Researcher: The target is a YfbR-like 5'-deoxynucleotidase from Pasteurella multocida: MAIYLTHSNRVINFQEPEKSDIHIDDIVHHLSMIPRFGGKLDRHYSVLDHSVYVGMIAKTFLKADDETAFAALMHDAQEAFLGDIPSRLKSLLPDYKAIEKSFEKVIQEKFNISMSETIKTFVKCADLLALKAEKEAFINTPID

The starting binder is a nanobody, numbered sequentially along its chain: EVQLVESGGGLVQAGGSLRLSCVASGIGARLDFMAWYRQPPGNERDWVATIKDGVTLYADSVKGRFTVSRDNAKNTLYLQMNSLEPEDTATYYCWDVYRKIWGQGTLVTVSS

This is the structural model for those sequences.
């Protein structure tokens, strides 16, 4: 049985996520407790911190409208339930990626997030800018 | 109204170079937030590069080989493509992100 209890004791079925089971209070709480970079940093920096930073870059630097900035803020929301898996590891796990896409779709439907080419461009750019800054600020390795 | 026209595409041997141009025209034309996309034959458009206020970003597949730049005096965006591979074969489009305008595209064919 592929069932998960959220922080608020709501039931998530990993095989069949429903928008009625997904709530913003769980997303915010869960993301605040998930460390970026798999926990290798010397300090706590959460997926929530990253998400807020991506939203801020979209809004303030890229001059995104509110809809687009919200899409940027929410772009990793599925990780609240699925964890923050490195992208190279995800590429080896097609079943995980399929589940991730189903959660992304349900979250987008729940919160009325459109992923037009324009919004995708803003989100991608904001995410890459955040990643660059995070690597420079928190990681003692060269940026690739 | 703003229009974008790409040029500089053509047939090139693997390992070769091309420079694409995207000329913006019309009232309100500015190169403030621009991107390059490409559409390989039979595939969807893929992001290639972005330029915003001097900040440049590249897809991993082209990083180190492609360079985006602009000449504001000529209202022209450039994509310098070096070390071209057959997998770079596509129709290349410039995209004005704020004004949501695509150019008509320029075909690049890289032969092995």
């Amino acid at each position: 049985m592929a069932i998960y209890l959220t922080h608020s004791n709501r039931v998530i079925n990993f095989q069949e996520p429903e928008k009625s089971d997904i709530h913003i209070d769980d997303i915010v709480h869960h993301l605040s407790m998930i460390p970026r970079f798999g926990g290798k940093l010397d300090r706590h920096y959460s997926v929530l911190d990253h998400s807020v930073y991506v939203g801020m870059i979209a809004k303030t630097f890229l001059k995104a409208d509110d809809e687009t900035a919200f899409a940027a803020l929410m772009h990793d929301a599925q990780e609240a339930f699925l964890g923050d898996i490195p992208s190279r590891l995800k590429s080896l796990l097609p079943d995980y990626k399929a589940i991730e896409k189903s959660f992304e779709k349900v979250i987008q439907e729940k919160f009325n997030i459109s992923m037009s080419e324009t919004i995708k461009t803003f989100v991608k750019c904001a995410d890459l800018l955040a990643l660059k800054a995070e690597k420079e600020a928190f990681i003692n390795t060269p940026i690739d | 109204e703003v229009q974008l026209v790409e040029s500089g595409g053509g047939l090139v041997q693997a390992g070769g170079s091309l420079r694409l141009s995207c000329v913006a025209s019309g009232i309100g034309a500015r190169l403030d937030f621009m991107a390059w996309y490409r559409q390989p034959p039979g595939n969807e458009r893929d992001w290639v590069a972005t330029i915003k206020d001097g900040v440049t970003l590249y897809a991993d597949s082209v990083k180190g080989r492609f360079t985006v730049s602009r000449d504001n005096a000529k209202n022209t965006l450039y994509l310098q493509m070096n070390s071209l591979e057959p997998e770079d074969t596509a129709t290349y489009y410039c995209w004005d992100v704020y004004r949501k305008i695509w150019g008509q595209g320029t075909l690049v064919t890289v032969s092995s």

Where does it sit?

Modeller: On a mostly helical, hydrophobic patch formed by target residues Phe61 to Lys63 and a stretch running to Leu129. The nanobody covers it with its three CDR loops and with framework residues Tyr37 and Trp47. Every structure here, and the effect of every sequence change, is computed rather than measured. Each step mutates the parent, meaning the best nanobody so far.

Researcher: What happens with phenylalanine 33 to tyrosine and tyrosine 98 to histidine?

Modeller: The calculation strongly disfavors the pair. In the parent, CDR1's Phe33 rests against target Leu62, Phe122 and Cys125, while CDR3's Tyr98 hydrogen-bonds to the target's Leu62 backbone. The variant has no reliable pose. A hydroxyl may suit position 33's greasy surroundings poorly, but either mutation could be responsible.

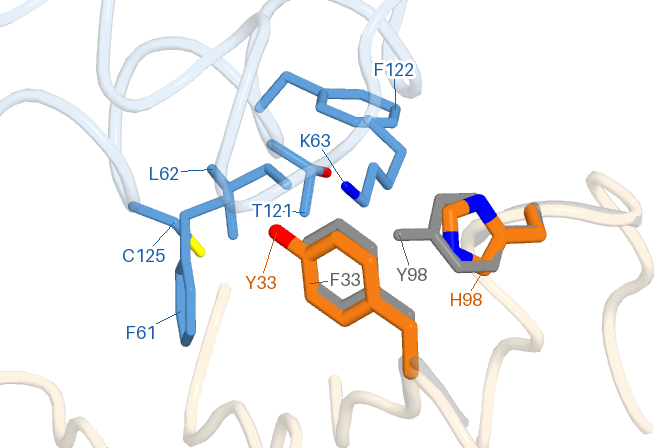
Phenylalanine 33 to tyrosine and tyrosine 98 to histidine, overlaid on the parent's pose, with old side chains gray, new ones orange and target residues, including Leu62 and Phe122, blue. In every panel, a dashed line is a polar contact in that particular model; the description keeps to bonds found in a majority of the models.

Researcher: And leucine 57 to methionine with tryptophan 95 to serine?

Modeller: These are predicted to strengthen binding greatly, and they make the new parent. In CDR2, Met57 keeps leucine's contacts with target Cys125 and Leu129 but loses Leu128. In CDR3, Ser95 gives up tryptophan's contact with target Thr118. Meanwhile, framework Arg45 gains a salt bridge to target Glu117. Removing the bulky ring may let the nanobody settle so that those charges meet.

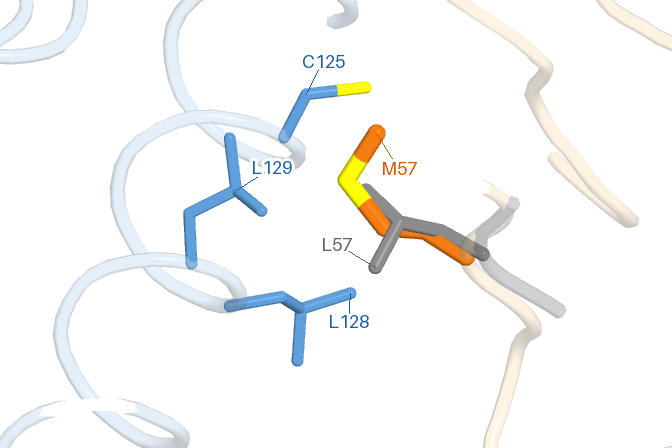
Leucine 57 to methionine beside target Cys125, Leu128 and Leu129.

Researcher: Next come alanine 35 to tyrosine, aspartate 53 to tryptophan and tyrosine 98 to isoleucine.

Modeller: They are heavily disfavored, with no dependable placement. Ala35 had no stable target contact and Asp53 only grazed target Phe61, so large rings there may not fit. Isoleucine also cannot form Tyr98's side-chain hydrogen bond.

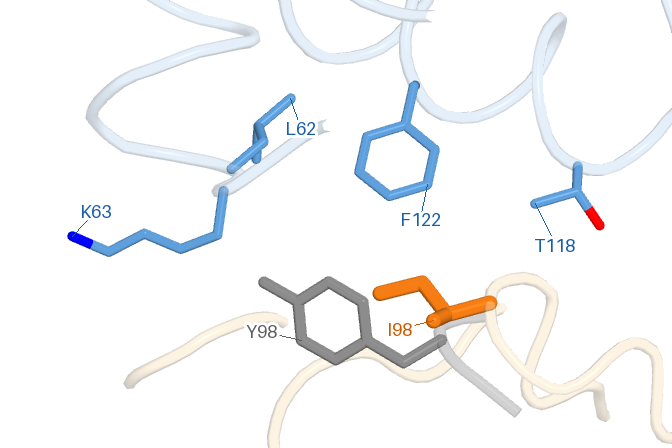
Tyrosine 98 to isoleucine, overlaid on the parent's pose near target Leu62, Lys63 and Phe122.

Researcher: What about phenylalanine 33 to tyrosine, threonine 50 to asparagine and tyrosine 98 to lysine?

Modeller: Predicted binding weakens sharply, and the pose becomes uncertain. CDR2's Thr50 lay against target Cys125, which may not welcome a more polar amide. Lys98 would put a positive charge near target Lys63, and Tyr33 again adds a hydroxyl beside hydrophobic residues.

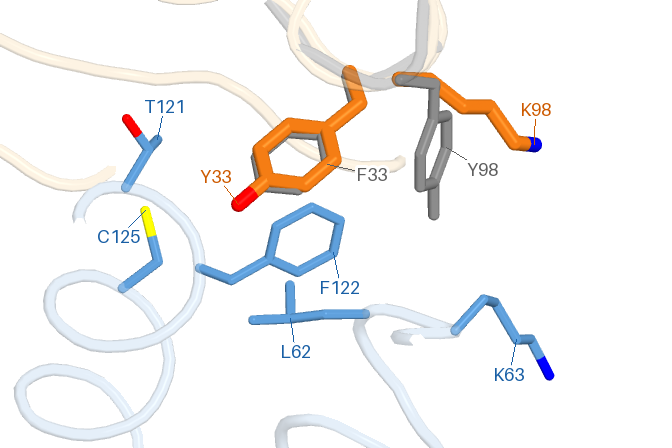
Phenylalanine 33 to tyrosine and tyrosine 98 to lysine, overlaid on the parent's pose by target Leu62, Lys63 and Phe122.

Researcher: Valine 97 to histidine and tyrosine 98 to asparagine?

Modeller: The calculation disfavors them by a wide margin and finds no convincing pose. Val97 sat against target Thr121 and Phe122, and Tyr98 also touched Phe122. Making both more polar plausibly deprives that ring of its hydrophobic cover.

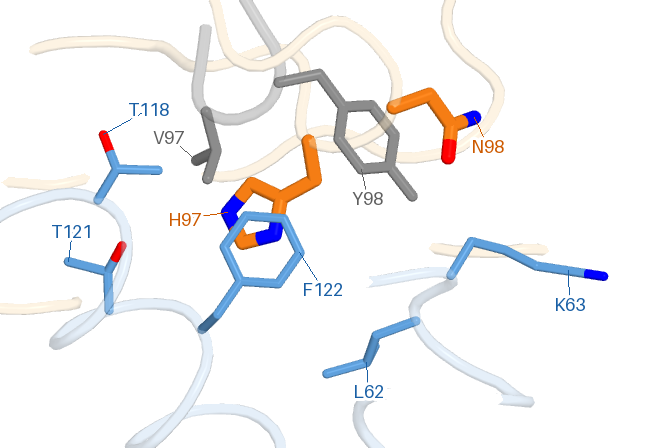
Valine 97 to histidine and tyrosine 98 to asparagine near target Thr121 and Phe122.

Researcher: How do lysine 52 to isoleucine and valine 55 to methionine fare in CDR2?

Modeller: They are predicted to weaken binding. Lys52 lay along target Phe61 and Leu62 and hydrogen-bonded to the Phe61 backbone, whereas Ile52 just brushes Leu62. Met55 keeps valine's contact with target Phe61 and adds Leu129, but the nanobody's Arg45 loses its salt bridge. The extra packing apparently does not repay those losses.

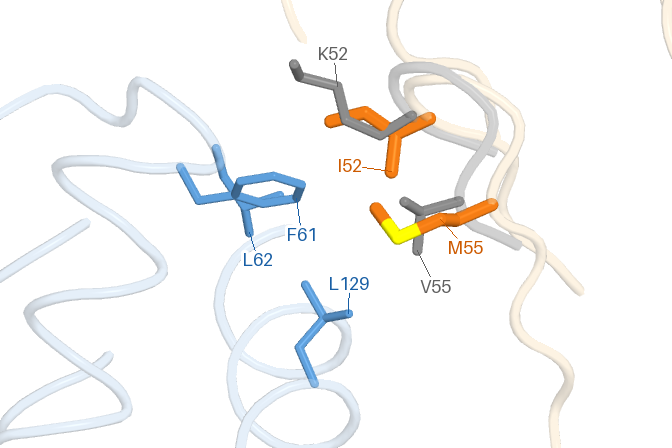
Lysine 52 to isoleucine and valine 55 to methionine by target Phe61, Leu62 and Leu129.

Researcher: And phenylalanine 33 to valine with tyrosine 98 to tryptophan?

Modeller: Strongly disfavored by the calculation, with no trustworthy pose. Valine may be too short to reach Phe33's partners, while tryptophan may crowd the space Tyr98 occupied beside target Lys63 and Phe122.

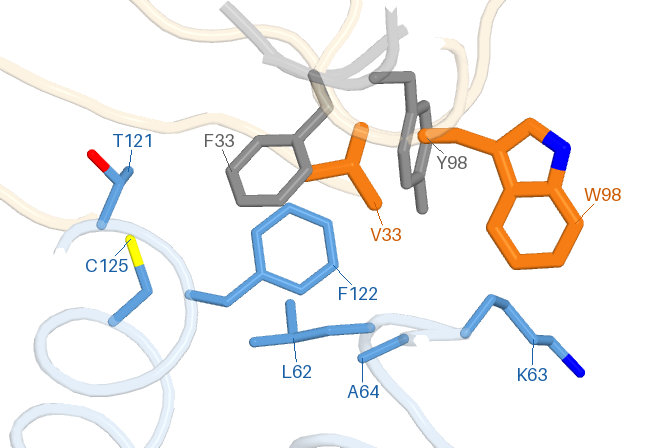
Phenylalanine 33 to valine and tyrosine 98 to tryptophan near target Leu62, Lys63 and Phe122.

Researcher: Suppose we take phenylalanine 33 to aspartate and threonine 50 to tyrosine.

Modeller: Much weaker binding is predicted, and the placement is unreliable. Both original residues touched target Cys125. Aspartate would bring a charge into a nonpolar patch, which is usually costly, and tyrosine needs far more room than threonine.

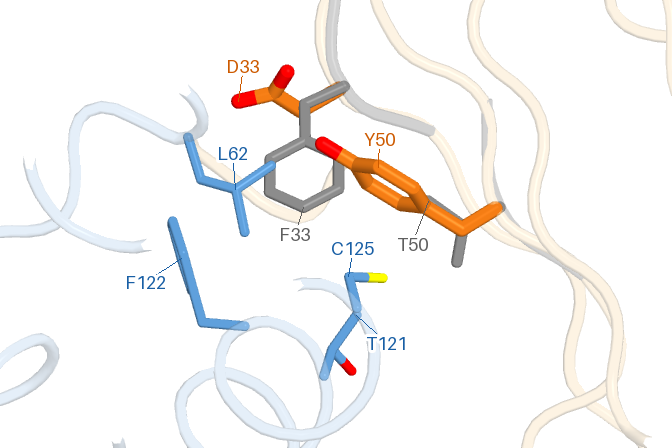
Phenylalanine 33 to aspartate and threonine 50 to tyrosine, overlaid on the parent's pose near target Phe122 and Cys125.

Researcher: What of glycine 54 to aspartate and threonine 56 to isoleucine?

Modeller: The calculation disfavors them. Neither position holds a lasting target contact before or after, so contacts do not explain it. Replacing the flexible glycine might strain CDR2.

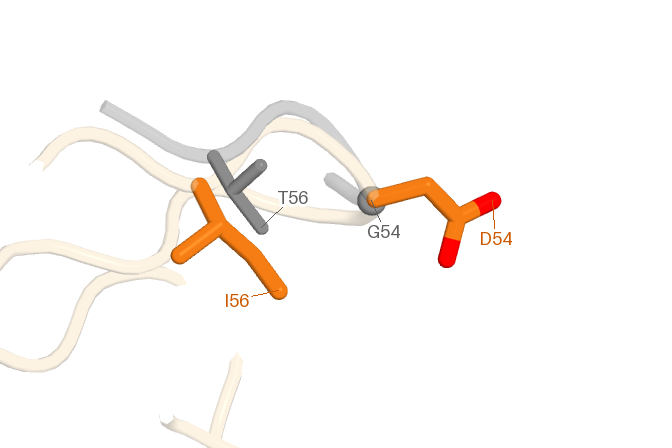
Glycine 54 to aspartate and threonine 56 to isoleucine, with no target residue close enough to draw.

Researcher: Now alanine 29 to serine and methionine 57 to leucine.

Modeller: Predicted binding is essentially unchanged, so the parent stays. Position 29 in CDR1 makes no regular target contact either way, and Leu57 meets target Cys125 and Leu129 as methionine did. This suggests that Ser95, more than Met57, drove the earlier gain.

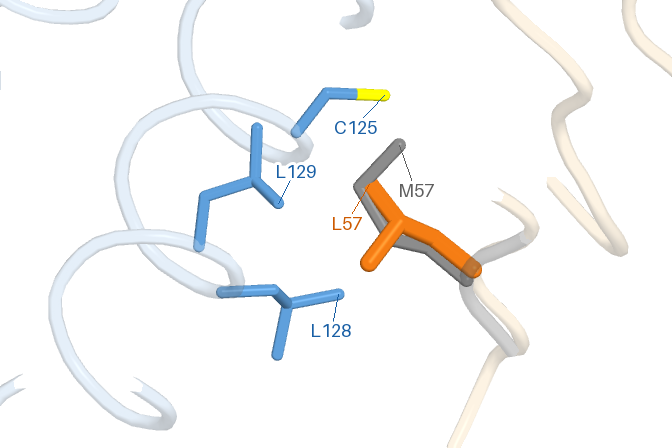
Methionine 57 to leucine beside target Cys125, Leu128 and Leu129.

Researcher: Phenylalanine 33 to isoleucine and tyrosine 98 to phenylalanine?

Modeller: That pair is heavily disfavored and yields no settled pose. Phe98 lacks the hydroxyl to bond with the target's Leu62 backbone, and isoleucine, branched close to the main chain, may fit poorly where Phe33's flat ring lay. Their effects cannot be separated.

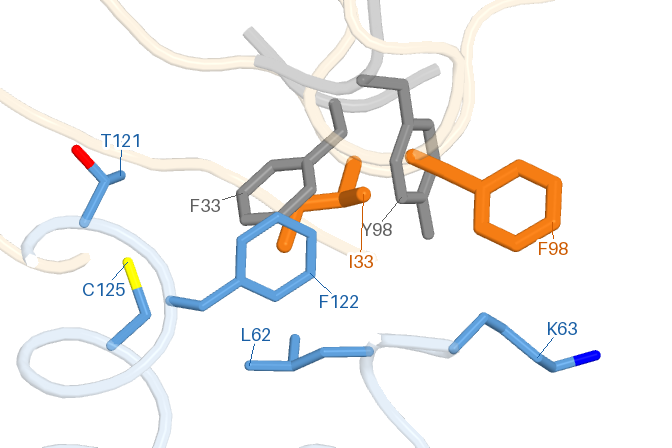
Phenylalanine 33 to isoleucine and tyrosine 98 to phenylalanine near target Leu62 and Phe122.

Researcher: What does methionine 57 to leucine do alongside tyrosine 98 to proline?

Modeller: The calculation favors this, and it becomes the parent. Leu57 touches target Leu128 as well as Cys125 and Leu129. Pro98 loses tyrosine's hydrogen bond and only skims target Phe122, so that bond is dispensable here. Since leucine looked neutral earlier, proline may be helping by stiffening CDR3, though contacts cannot show that.

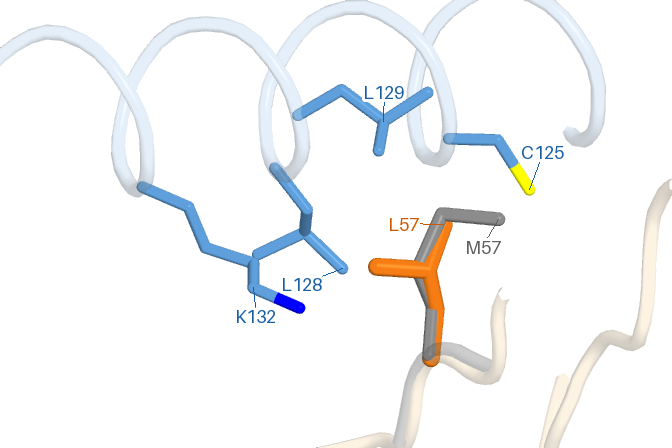
Methionine 57 to leucine among target Cys125, Leu128, Leu129 and Lys132.

Researcher: Then phenylalanine 33 to tyrosine, tyrosine 58 to isoleucine and valine 97 to tyrosine?

Modeller: A large loss of binding is predicted, with no reliable pose. CDR2's Tyr58 made only glancing contact with target Leu128. Phe33 and Val97 both pressed on target Phe122, where two tyrosines may be too bulky or polar.

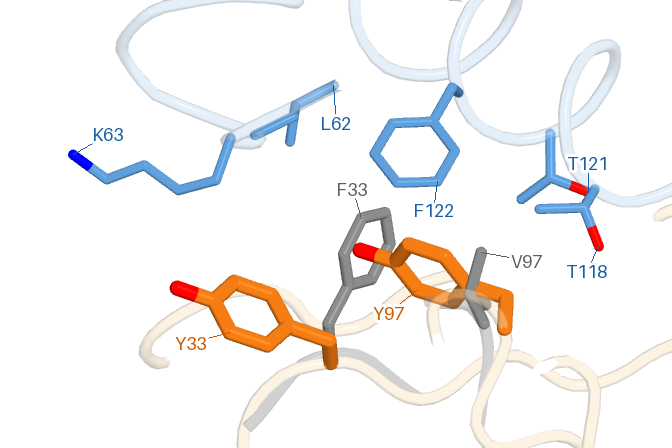
Phenylalanine 33 and valine 97 to tyrosine, overlaid on the parent's pose around target Leu62, Thr121 and Phe122.

Researcher: And phenylalanine 33 to isoleucine, leucine 57 to valine and proline 98 to valine?

Modeller: These are strongly disfavored, leaving the pose in doubt. All remain hydrophobic, so shape may be the problem. Val57 has less reach toward target Cys125, Leu128 and Leu129, Ile33 loses the ring, and Val98 lacks proline's backbone constraint.

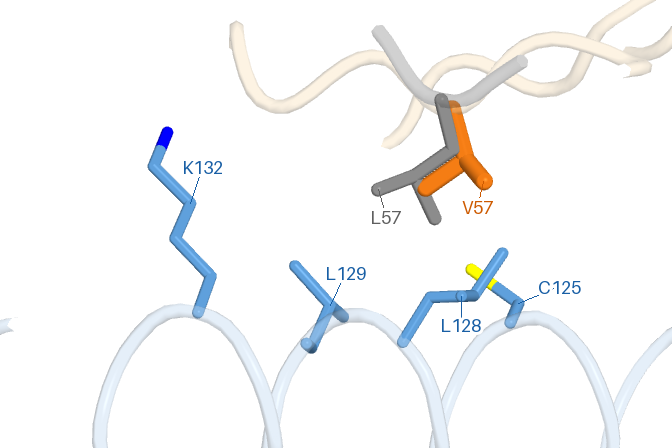
Leucine 57 to valine by target Cys125, Leu128 and Leu129.

Researcher: How about lysine 52 to arginine with proline 98 to valine?

Modeller: They are predicted to weaken binding markedly, and no firm placement emerges. Arginine keeps the charge, but its broad tip may not reproduce lysine's fit against target Phe61 and Leu62. Val98 could equally be responsible, having appeared in the previous step too.

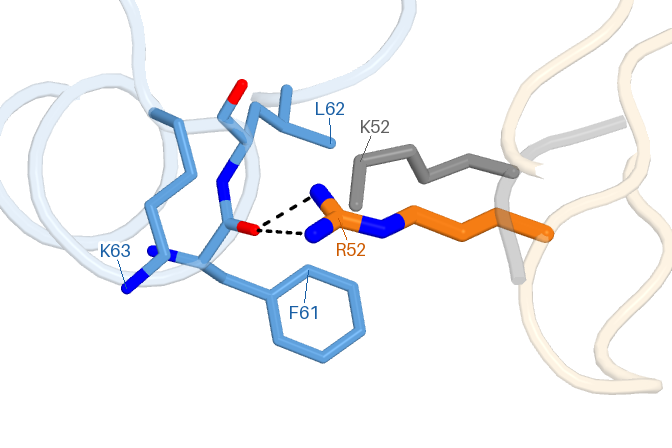
Lysine 52 to arginine near target Phe61, Leu62 and Lys63.

Researcher: Consider phenylalanine 33 to leucine, valine 97 to leucine and proline 98 to histidine.

Modeller: The trio is favored by the calculation and carried forward. Leu33 keeps the contacts with target Leu62 and Phe122, and Leu97 those with Thr121 and Phe122. Where proline hardly touched, His98 rests on target Phe122 and hydrogen-bonds to the Leu62 and Lys63 backbones.

Elsewhere, the nanobody's Tyr37 and Arg45 gain packing against target Glu117, and its Trp47 against Thr121. Its Lys52 loses the backbone hydrogen bond, and its Lys100 leaves target Thr118. His98 was also in the disfavored first step, so its value probably depends on its neighbors.

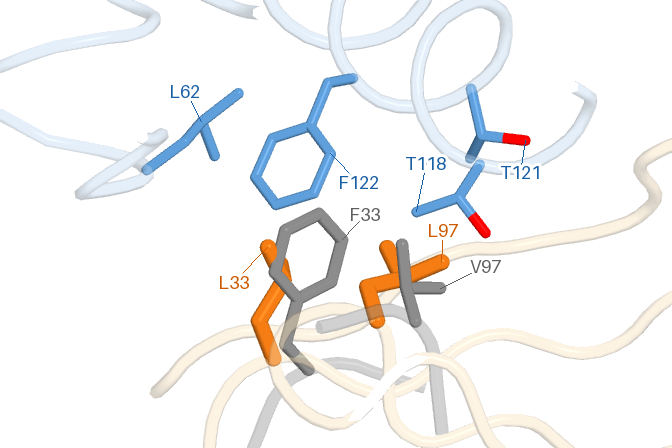
Phenylalanine 33 and valine 97 to leucine beside target Leu62, Thr121 and Phe122.

Researcher: Leucine 33 to tryptophan and histidine 98 to tyrosine?

Modeller: Predicted binding falls steeply. Trp33 adds a contact with target Cys125, and Tyr98 lies against target Leu62, Lys63 and Phe122 but bonds only to the Leu62 backbone. The nanobody's Val55 loses target Phe61, and its Leu97 loses Phe122. The bigger rings may be pushing their neighbors off the surface.

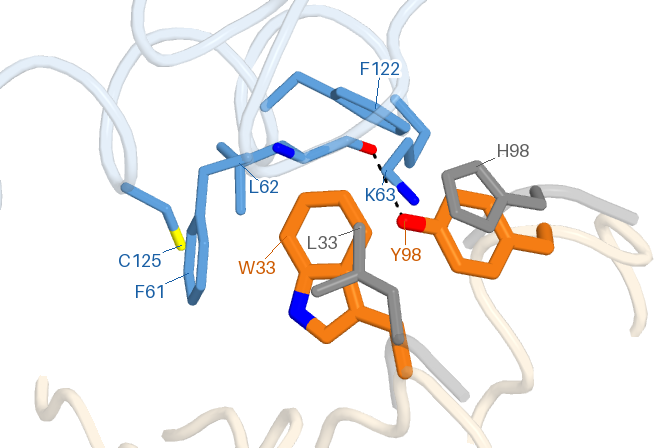
Leucine 33 to tryptophan and histidine 98 to tyrosine near target Leu62, Lys63, Phe122 and Cys125.

Researcher: And valine 55 to threonine with leucine 57 to glycine?

Modeller: The calculation strongly disfavors both together and gives no credible pose. Threonine puts a hydroxyl where valine met target Phe61, and glycine removes the side chain covering target Cys125 and Leu129. CDR2 probably loses much of its hydrophobic hold.

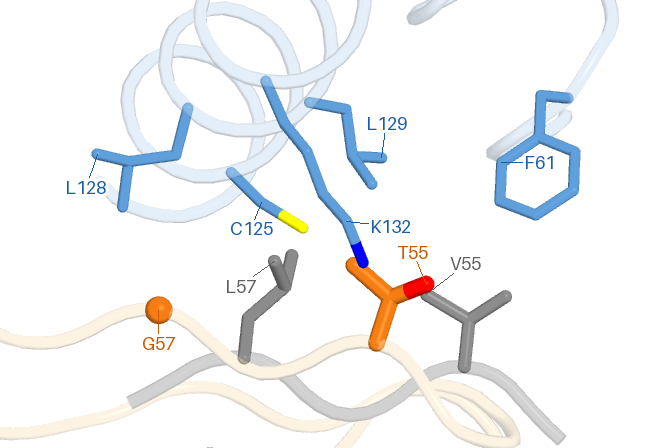
Valine 55 to threonine and leucine 57 to glycine by target Phe61, Cys125 and Leu129.

Researcher: Which design comes out best overall?

Modeller: The one carrying Leu33, Ser95, Leu97 and His98, with position 57 back at leucine. Its modelled interface is confident, and it is predicted to bind far more strongly than the start: EVQLVESGGGLVQAGGSLRLSCVASGIGARLDLMAWYRQPPGNERDWVATIKDGVTLYADSVKGRFTVSRDNAKNTLYLQMNSLEPEDTATYYCSDLHRKIWGQGTLVTVSS

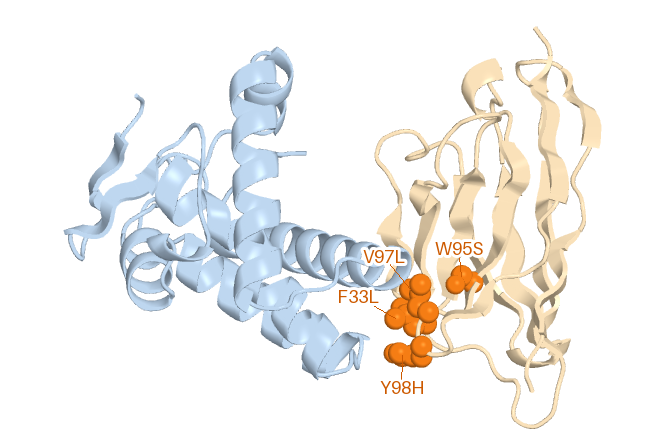
The final complex, with the target pale blue, the nanobody pale orange and side chains that differ from the start as orange spheres.

Researcher: So what does this target want from a binder?

Modeller: The predictions favor moderately sized hydrophobic side chains over its central patch: Leu33 against target Leu62 and Phe122, Leu97 against Thr121 and Phe122, Val55 against Phe61, and leucine or methionine at 57 against Cys125 and Leu129. The nanobody's compact Thr50 and its framework Trp47 complete the cover of target Cys125.

Around that, they favor nanobody His98 bonding to the target's Leu62 and Lys63 backbones, Lys52 lying along Phe61 and Leu62, Tyr37 hydrogen-bonding to Thr121, and Arg45 pairing with Glu117. A small residue at 95 appears to help.

They disfavor variants with polar, beta-branched or oversized residues at 33, histidine or tyrosine at 97, a shortened side chain at 57, or replacements for Thr50 and Lys52. Because the mutations always came in groups, these preferences are inferences about combinations, and no single residue's effect is isolated.